The target, a GCN5-related N-acetyltransferase from Alphaproteobacteria: MESGDRPAAEARWLKLTRKSLPAVARARRWPVEADHCFQRIFLDTACDGVWYDRIPGRPAYAHADRALLDRAIALAEAALADEVDLAALNRRSLTWRRKRTVPLTGS

The starting nanobody, numbered sequentially like the target rather than by an antibody scheme: QVQLVESGGGLVQAGGSLRLSCAASGSTSGIFIMGWYRQAPGKQRDFLAVITSKGTTNYADSVKGRFTISRDNAKNTAYLQMNSLKVEDTAVYYCAAYRLSGRFTDYWGQGTQVTVSS

Backbone model:
């Protein structure tokens, strides 16, 4: 299967998380401003959990299936448009991460 | 709880135009983005355009200037006006809706075929 516009999607993701969102974070009084924080928030939200559990490699944006990458990009676009509650998404991401430090894999 | 139905696909000559529609029904409150994607045989799905509930748009570079996304919030419907169609635009076109109401959920239509003949 050919990649389609995968490189363009990855480039858009990196521009959003490394440049566009950090540029507005202080004015928006967001709890985070670093690229890796935005990447965490939107990938976790797109995966409905810690993205390490769904994405089979690093960097995550290169290894996410296309549907997950598209979801993460859509979230980032909405955040840039100030149409989602970034602070709430951040808290949910951190909650999933705290639960992961309790043995979730104790099956 | 959200169903998306695309319409407006078909056969068109290169250089022609088509207008696609995507009607959302069901639990549509909380839909914050609608968008259009396409998939040609043997390829991964391509992003085309998204529109937020407030009308902010973003387009793939490959369709900028030729395609226009719009939205009628009262009808829960998104549209894709496609002009200057090329054979390379031949694909199944899918509507997507992104809903954030606690969980982030995406919904997809079944797709509508667009075939551009030279």
């Amino acid at each position: 299967m050919e990649s389609g516009d995968r490189p363009a999607a990855e480039a858009r993701w990196l521009k959003l998380t490394r440049k566009s969102l950090p540029a507005v974070a202080r004015a928006r009084r967001w709890p985070v401003e670093a690229d890796h924080c935005f990447q965490r928030i939107f990938l976790d939200t797109a995966c409905d959990g810690v993205w390490y559990d769904r994405i089979p490699g690093r960097p995550a944006y290169a290894h996410a299936d296309r549907a997950l990458l598209d979801r993460a990009i859509a979230l980032a676009e909405a955040a840039l448009a100030d149409e989602v509650d970034l602070a709430a998404l951040n808290r949910r991401s951190l909650t999933w991460r705290r639960k992961r430090t309790v043995p979730l894999t104790g099956s | 709880q959200v169903q998306l139905v695309e319409s407006g696909g078909g056969l068109v000559q290169a250089g022609g135009s088509l207008r696609l529609s995507c009607a959302a029904s069901g639990s549509t409150s909380g839909i914050f983005i609608m968008g259009w994607y396409r998939q040609a045989p043997g390829k991964q799905r391509d992003f085309l355009a998204v529109i937020t509930s407030k009308g902010t748009t973003n387009y793939a570079d490959s369709v900028k200037g030729r395609f226009t996304i719009s939205r009628d919030n009262a009808k829960n419907t998104a549209y894709l006006q496609m002009n200057s169609l090329k054979v390379e635009d031949t694909a199944v076109y899918y509507c997507a809706a992104y809903r954030l109401s606690g969980r982030f959920t995406d919904y997809w239509g079944q797709g509508t075929q667009v075939t551009v003949s030279s």

The site centred on a helical stretch of the target where A74, L75 and A78, together with loop residue V84, formed a hydrophobic patch bordered by charged R71, E77 and E83. The binder covered the patch with F32 and I33 from CDR1 and Y98, L100 and F104 from CDR3. Its CDR2 hydrogen-bonded to target E77 and E83, and its framework met the target's N-terminal loop. All structures and binding outcomes here were computed, not measured.

The first variant combined I33V, N58D, Y98L and F104D, and predicted binding fell far below that of the start. No reliable pose emerged, so only the old contacts offered clues. Binder F104 had packed against target T45, R71 and L75, and binder N58 had hydrogen-bonded to target E77. Aspartate plausibly suited neither place, being costly to bury in one and near another acid in the other.

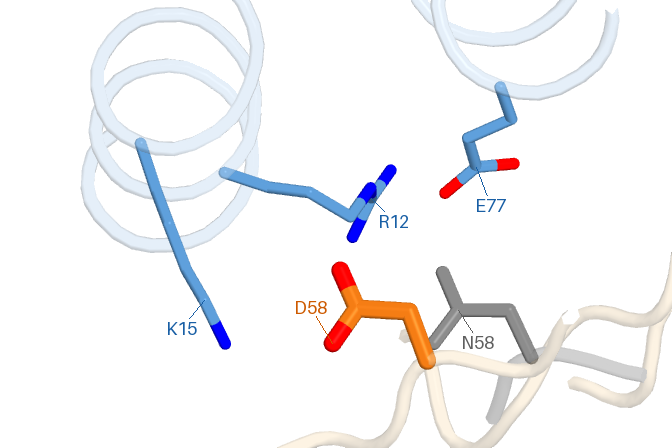
N58D is shown near target R12, K15 and E77, with the old side chain gray, the new one orange and target residues blue. These views use one predicted model apiece and draw its polar contacts as dashes; the text follows the consensus of the predictions, so the two can differ.

Per the model, F32L, N58D, R103N and D106G appeared to compromise binding. Binder L32 only grazed target E83 and V84, where phenylalanine had covered the patch. The CDR3 mutations removed salt bridges to target D48 and R71. Binder D58 gained one with target R12, but traded its hydrogen bond to target E77 for a like-charge contact. Any of these losses could have contributed.

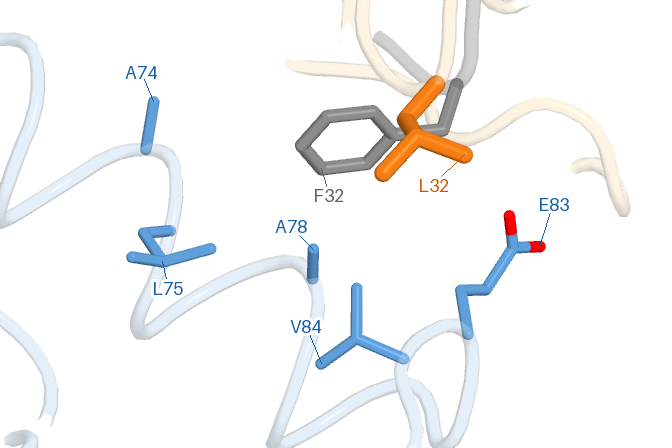
F32L is shown with target A74, L75, A78, E83 and V84.

With F32H, I33V, T56S and D106P, the nanobody was predicted to bind much less strongly than the start. It could not be placed with confidence. Histidine brought polarity to a position that had faced target L75, A78 and V84, while proline removed the charge paired with target R71 and may have distorted CDR3.

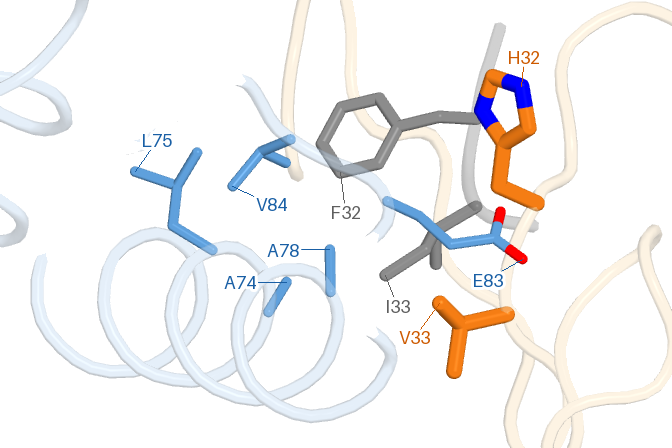
F32H and I33V are shown with target A74, L75, A78, E83 and V84.

If I33L and G102A were made, the model suggested, binding would be badly compromised. The pose shifted, with binder residue 33 moving from target A74 and A78 to R71 and A74. Binder residue 102 lost its backbone hydrogen bond to target R92, and the framework let go of target D5. Small changes in shape apparently travelled across the interface.

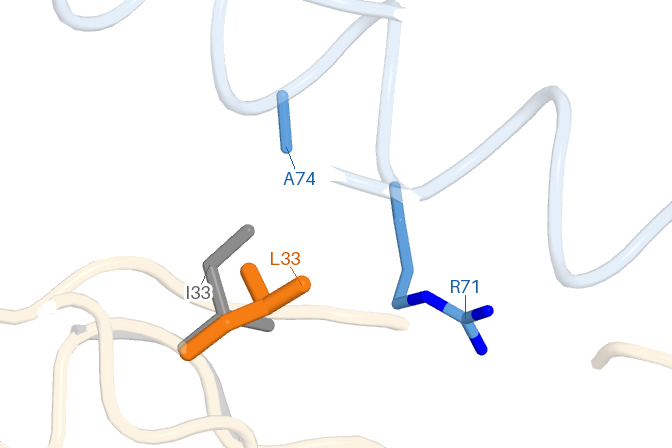
I33L is shown near target R71 and A74, with the old binder laid onto the new pose.

After F32L, I33F, G102T and F104L, computed binding moved downward relative to the start. Binder T102 kept the backbone bond to target R92, but the hydrophobic coverage thinned: binder positions 32, 33 and 104 lost target L75, A78 and T45, respectively. A framework hydrogen bond to target D5 also went. No single mutation could be blamed.

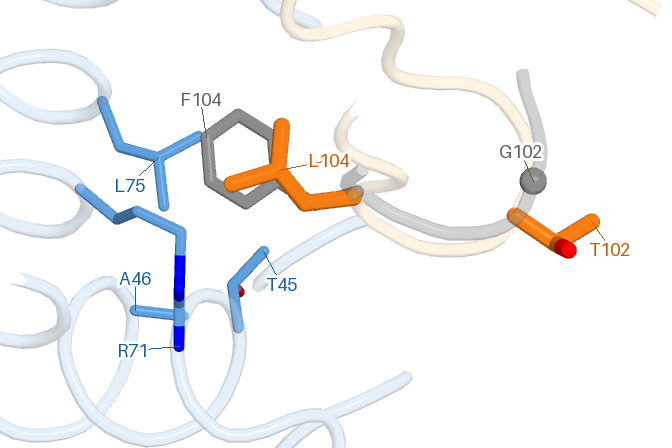
F104L and G102T are shown with target T45, A46, R71 and L75.

In the calculation, T52V with F104L appeared to boost binding, and this variant became the running best. In CDR2, T52 had hydrogen-bonded to target E83. Valine, similar in shape but with a methyl replacing the hydroxyl, rested against target A78, A81 and E83, suggesting that the hydrophobic patch extended under this loop. Binder L104 kept target R71 and L75 and exchanged T45 for A46. The two contributions were not separated.

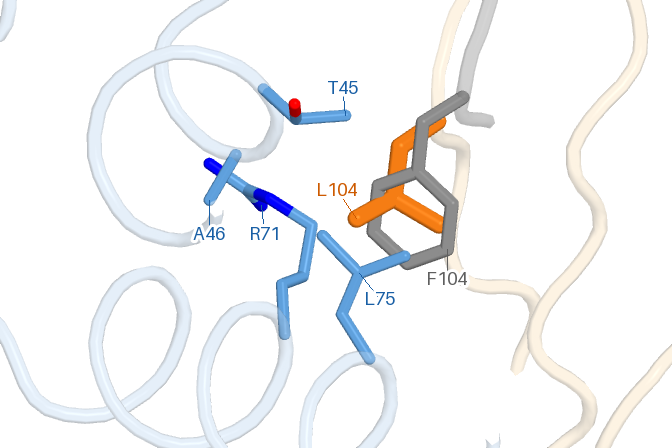
F104L is shown with target T45, A46, R71 and L75.

Given F32M and G102E on top of that, the binder was expected to bind more strongly, and both were carried forward. Flexible, nonpolar M32 stayed on target L75 and A78, though it lost A74. Binder E102 retained glycine's backbone bond to target R92. A negative charge near that arginine may have helped, but no salt bridge appeared, and the contacts did not explain the gain.

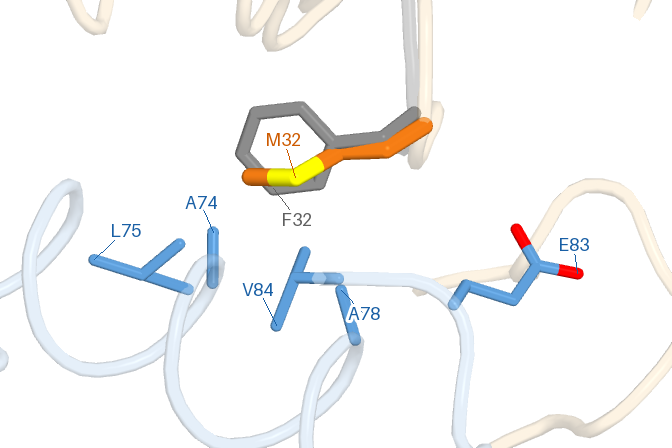
F32M is shown with target A74, L75, A78, E83 and V84.

Were V52H and R103Y added, predicted binding would be severely compromised. There was no trustworthy pose to inspect. Binder V52 had sat against target A78, A81 and E83, where a larger, polar ring may not have fitted. Binder R103 had lain against target D48, and tyrosine removed a complementary charge there.

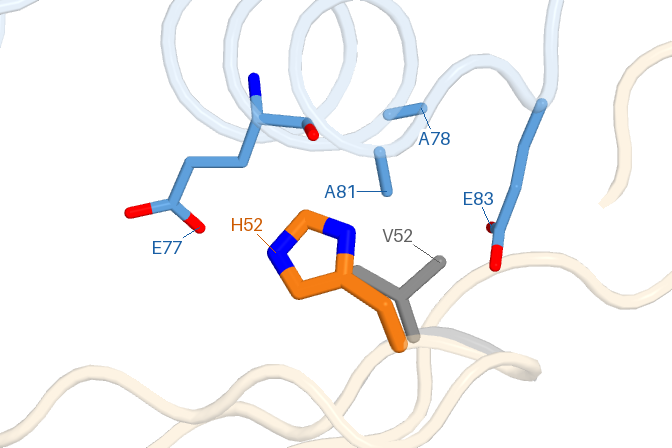
V52H is shown with target E77, A78, A81 and E83.

Modelled binding after L100A and L104K dropped steeply from the running best. The nanobody adopted a different pose. Binder A100 lost target V84 and only brushed D48, while binder K104 found no stable partner in place of target A46, R71 and L75. Trimming one leucine and charging the other, right beside an arginine, probably undid the hydrophobic anchoring of CDR3.

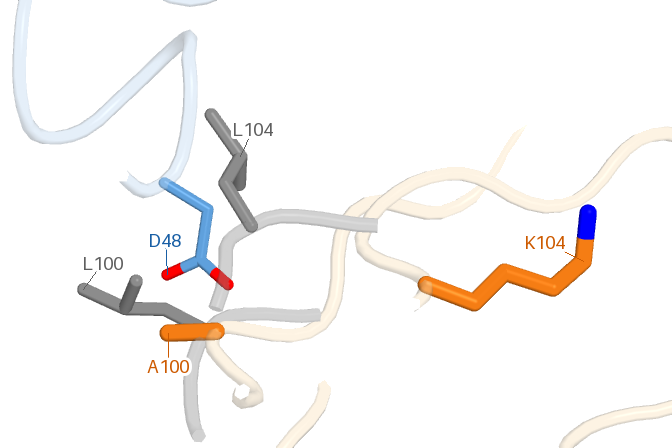
L104K and L100A are shown with target D48, the old binder laid onto the new pose.

Per the model, K54R with R103Y appeared to weaken binding greatly. The contacts did not explain it: binder R54 kept lysine's backbone bond and packing with target E83, and binder Y103 still touched target D48. Losing the positive charge near that aspartate was one possibility, although R103Y was never tested alone.

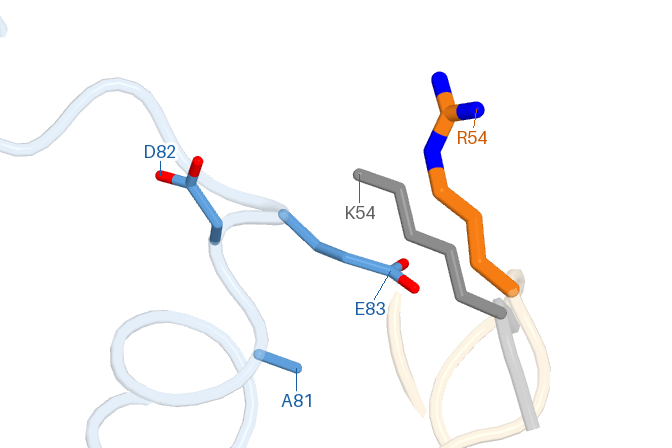
K54R is shown with target A81, D82 and E83.

Carrying I33S, N58D, Y98K and L100I, the nanobody was predicted to bind far less strongly than the running best. Its placement was too uncertain to read. Binder I33 and Y98 had both covered target A74, with Y98 also against target R71. Serine offered less nonpolar surface, lysine risked repelling that arginine, and binder D58 again risked repelling target E77.

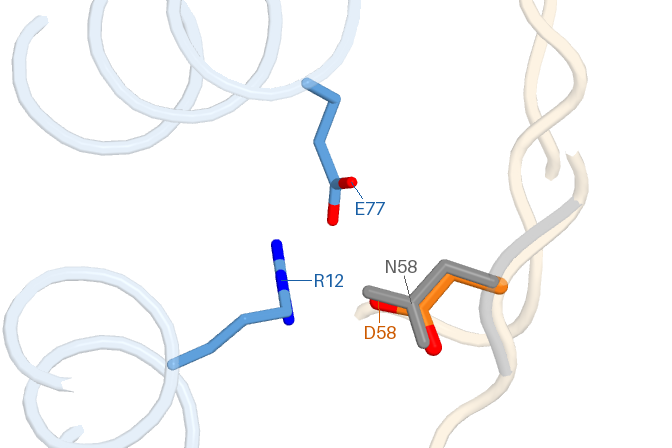
N58D is shown near target R12 and E77, with the variant laid onto the earlier design's pose.

If I33L and L100E were introduced, binding would be expected to suffer heavily. Binder L33 still touched target A74, while binder E100 left target V84 for a salt bridge with target R92. Elsewhere, binder S53 lost its backbone bond to target E83, and some framework packing disappeared. An ion pair must pay for shedding water, and this one seemingly could not offset the losses.

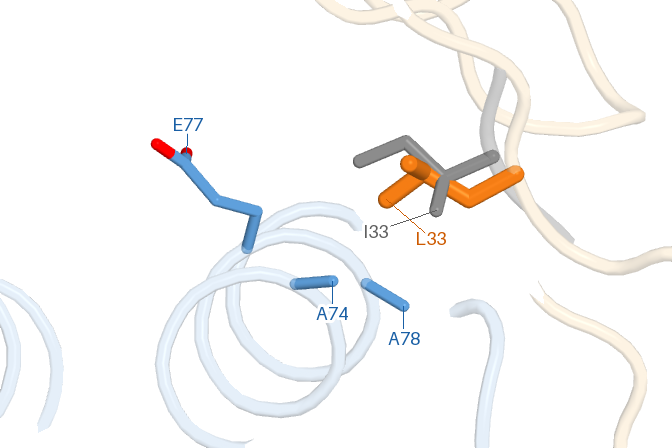
I33L is shown with target A74, E77 and A78.

With V52L and L100V, computed binding moved sharply downward. Binder L52 lost target A81, although binder V100 kept target V84 and added L75. The unmutated binder M32 slid off target L75 and A78 toward E83. Both mutations preserved hydrophobicity, so the likelier problem was shape and its effect on neighbouring side chains.

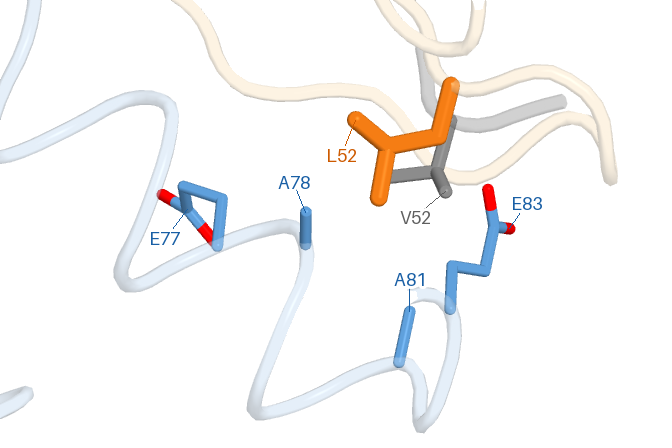
V52L is shown with target E77, A78, A81 and E83.

In the prediction, G30N, I33V, L100F and S101T appeared to strengthen binding, and all four entered the running best. Binder F100 left target V84 and reached T45 and L89, a surface suited to a large nonpolar ring. Binder V33 kept target A74, binder V52 added target E77, and binder positions 30 and 101 made no lasting contact before or after. The phenylalanine was the most visible change, but its share of the gain was not isolated.

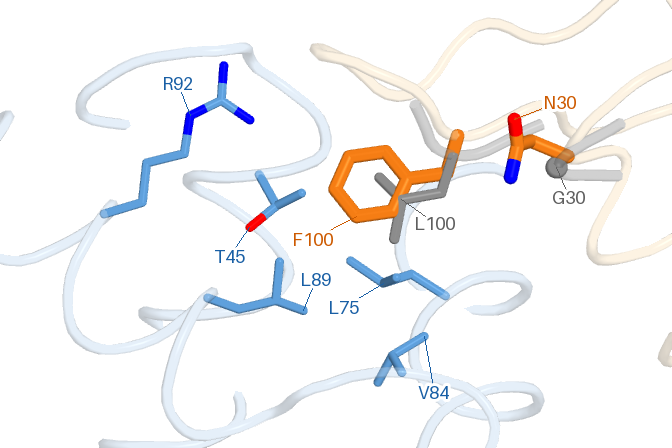
L100F and G30N are shown with target T45, L75, V84, L89 and R92.

Mutated by L104I and D106N, this binder was predicted to bind much more weakly. Binder I104 still met target R71 and L75, but neutral N106 could only lean on R71, where aspartate had formed a salt bridge. Binder M32 also slipped off target L75 and A78 as binder F100 moved onto them. The lost charge pair, the repacking or both could have been responsible.

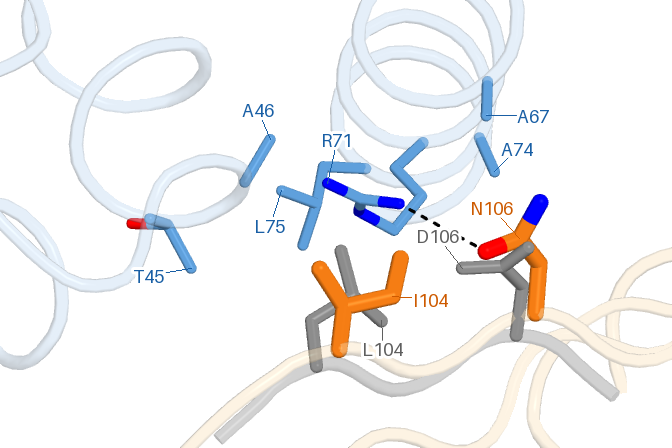
L104I and D106N are shown with target T45, A46, A67, R71, A74 and L75.

If S53F, K54Y, N58D and E102N were made, modelled binding would be greatly impaired. No dependable pose was found. Binder S53 and K54 had hydrogen-bonded to target E83, and binder N58 to target E77. Two aromatic rings and an acid were probably a poor match for that acidic edge. The effect at binder position 102, which had bonded through its backbone, was unclear.

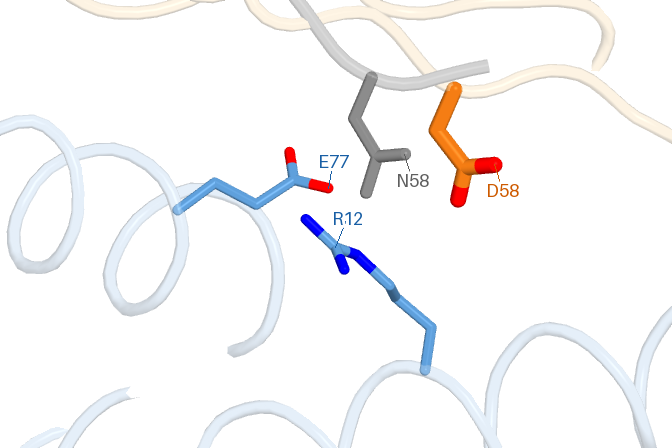
N58D is shown with target R12 and E77.

The best design overall carried G30N, F32M, I33V, T52V, L100F, S101T, G102E and F104L. It had a confidently modelled interface and was predicted to bind far better than the start.

Its sequence: QVQLVESGGGLVQAGGSLRLSCAASGSTSNIMVMGWYRQAPGKQRDFLAVIVSKGTTNYADSVKGRFTISRDNAKNTAYLQMNSLKVEDTAVYYCAAYRFTERLTDYWGQGTQVTVSS

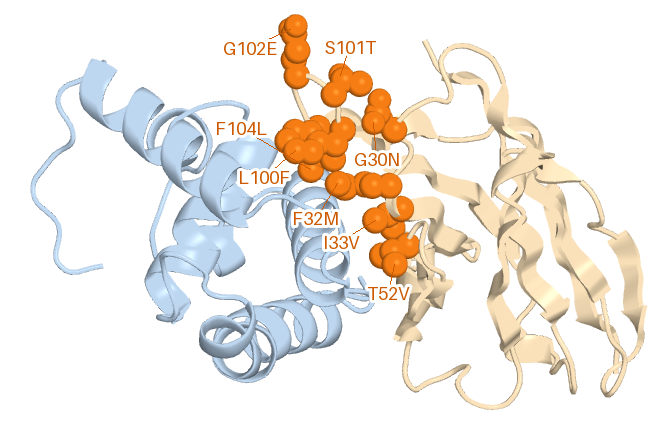
The whole final complex is shown with the target pale blue, the binder pale orange and the side chains that differ from the start as orange spheres.

Since mutations always came in groups, the preferences at single positions remained inferences. The predictions favored a well-fitted nonpolar centre: binder M32 on target L75 and A78, binder V33 and Y98 on target A74, and binder L104 on target R71 and L75. Around it, they favored a compact valine at binder position 52 against target A78 and A81, and a large hydrophobic ring at binder position 100 toward target T45 and L89.

At the rim, the favored designs kept polar partners: binder S53 and K54 for target E83, neutral binder N58 for target E77, binder R103 beside target D48, binder D106 paired with target R71, and a backbone bond from binder position 102 to target R92. The predictions went against variants that put charges at binder positions 98, 100 or 104, an acid at 58, a side chain larger than valine at 52, or leucine at 33, and against those that removed the charge at 103 or 106.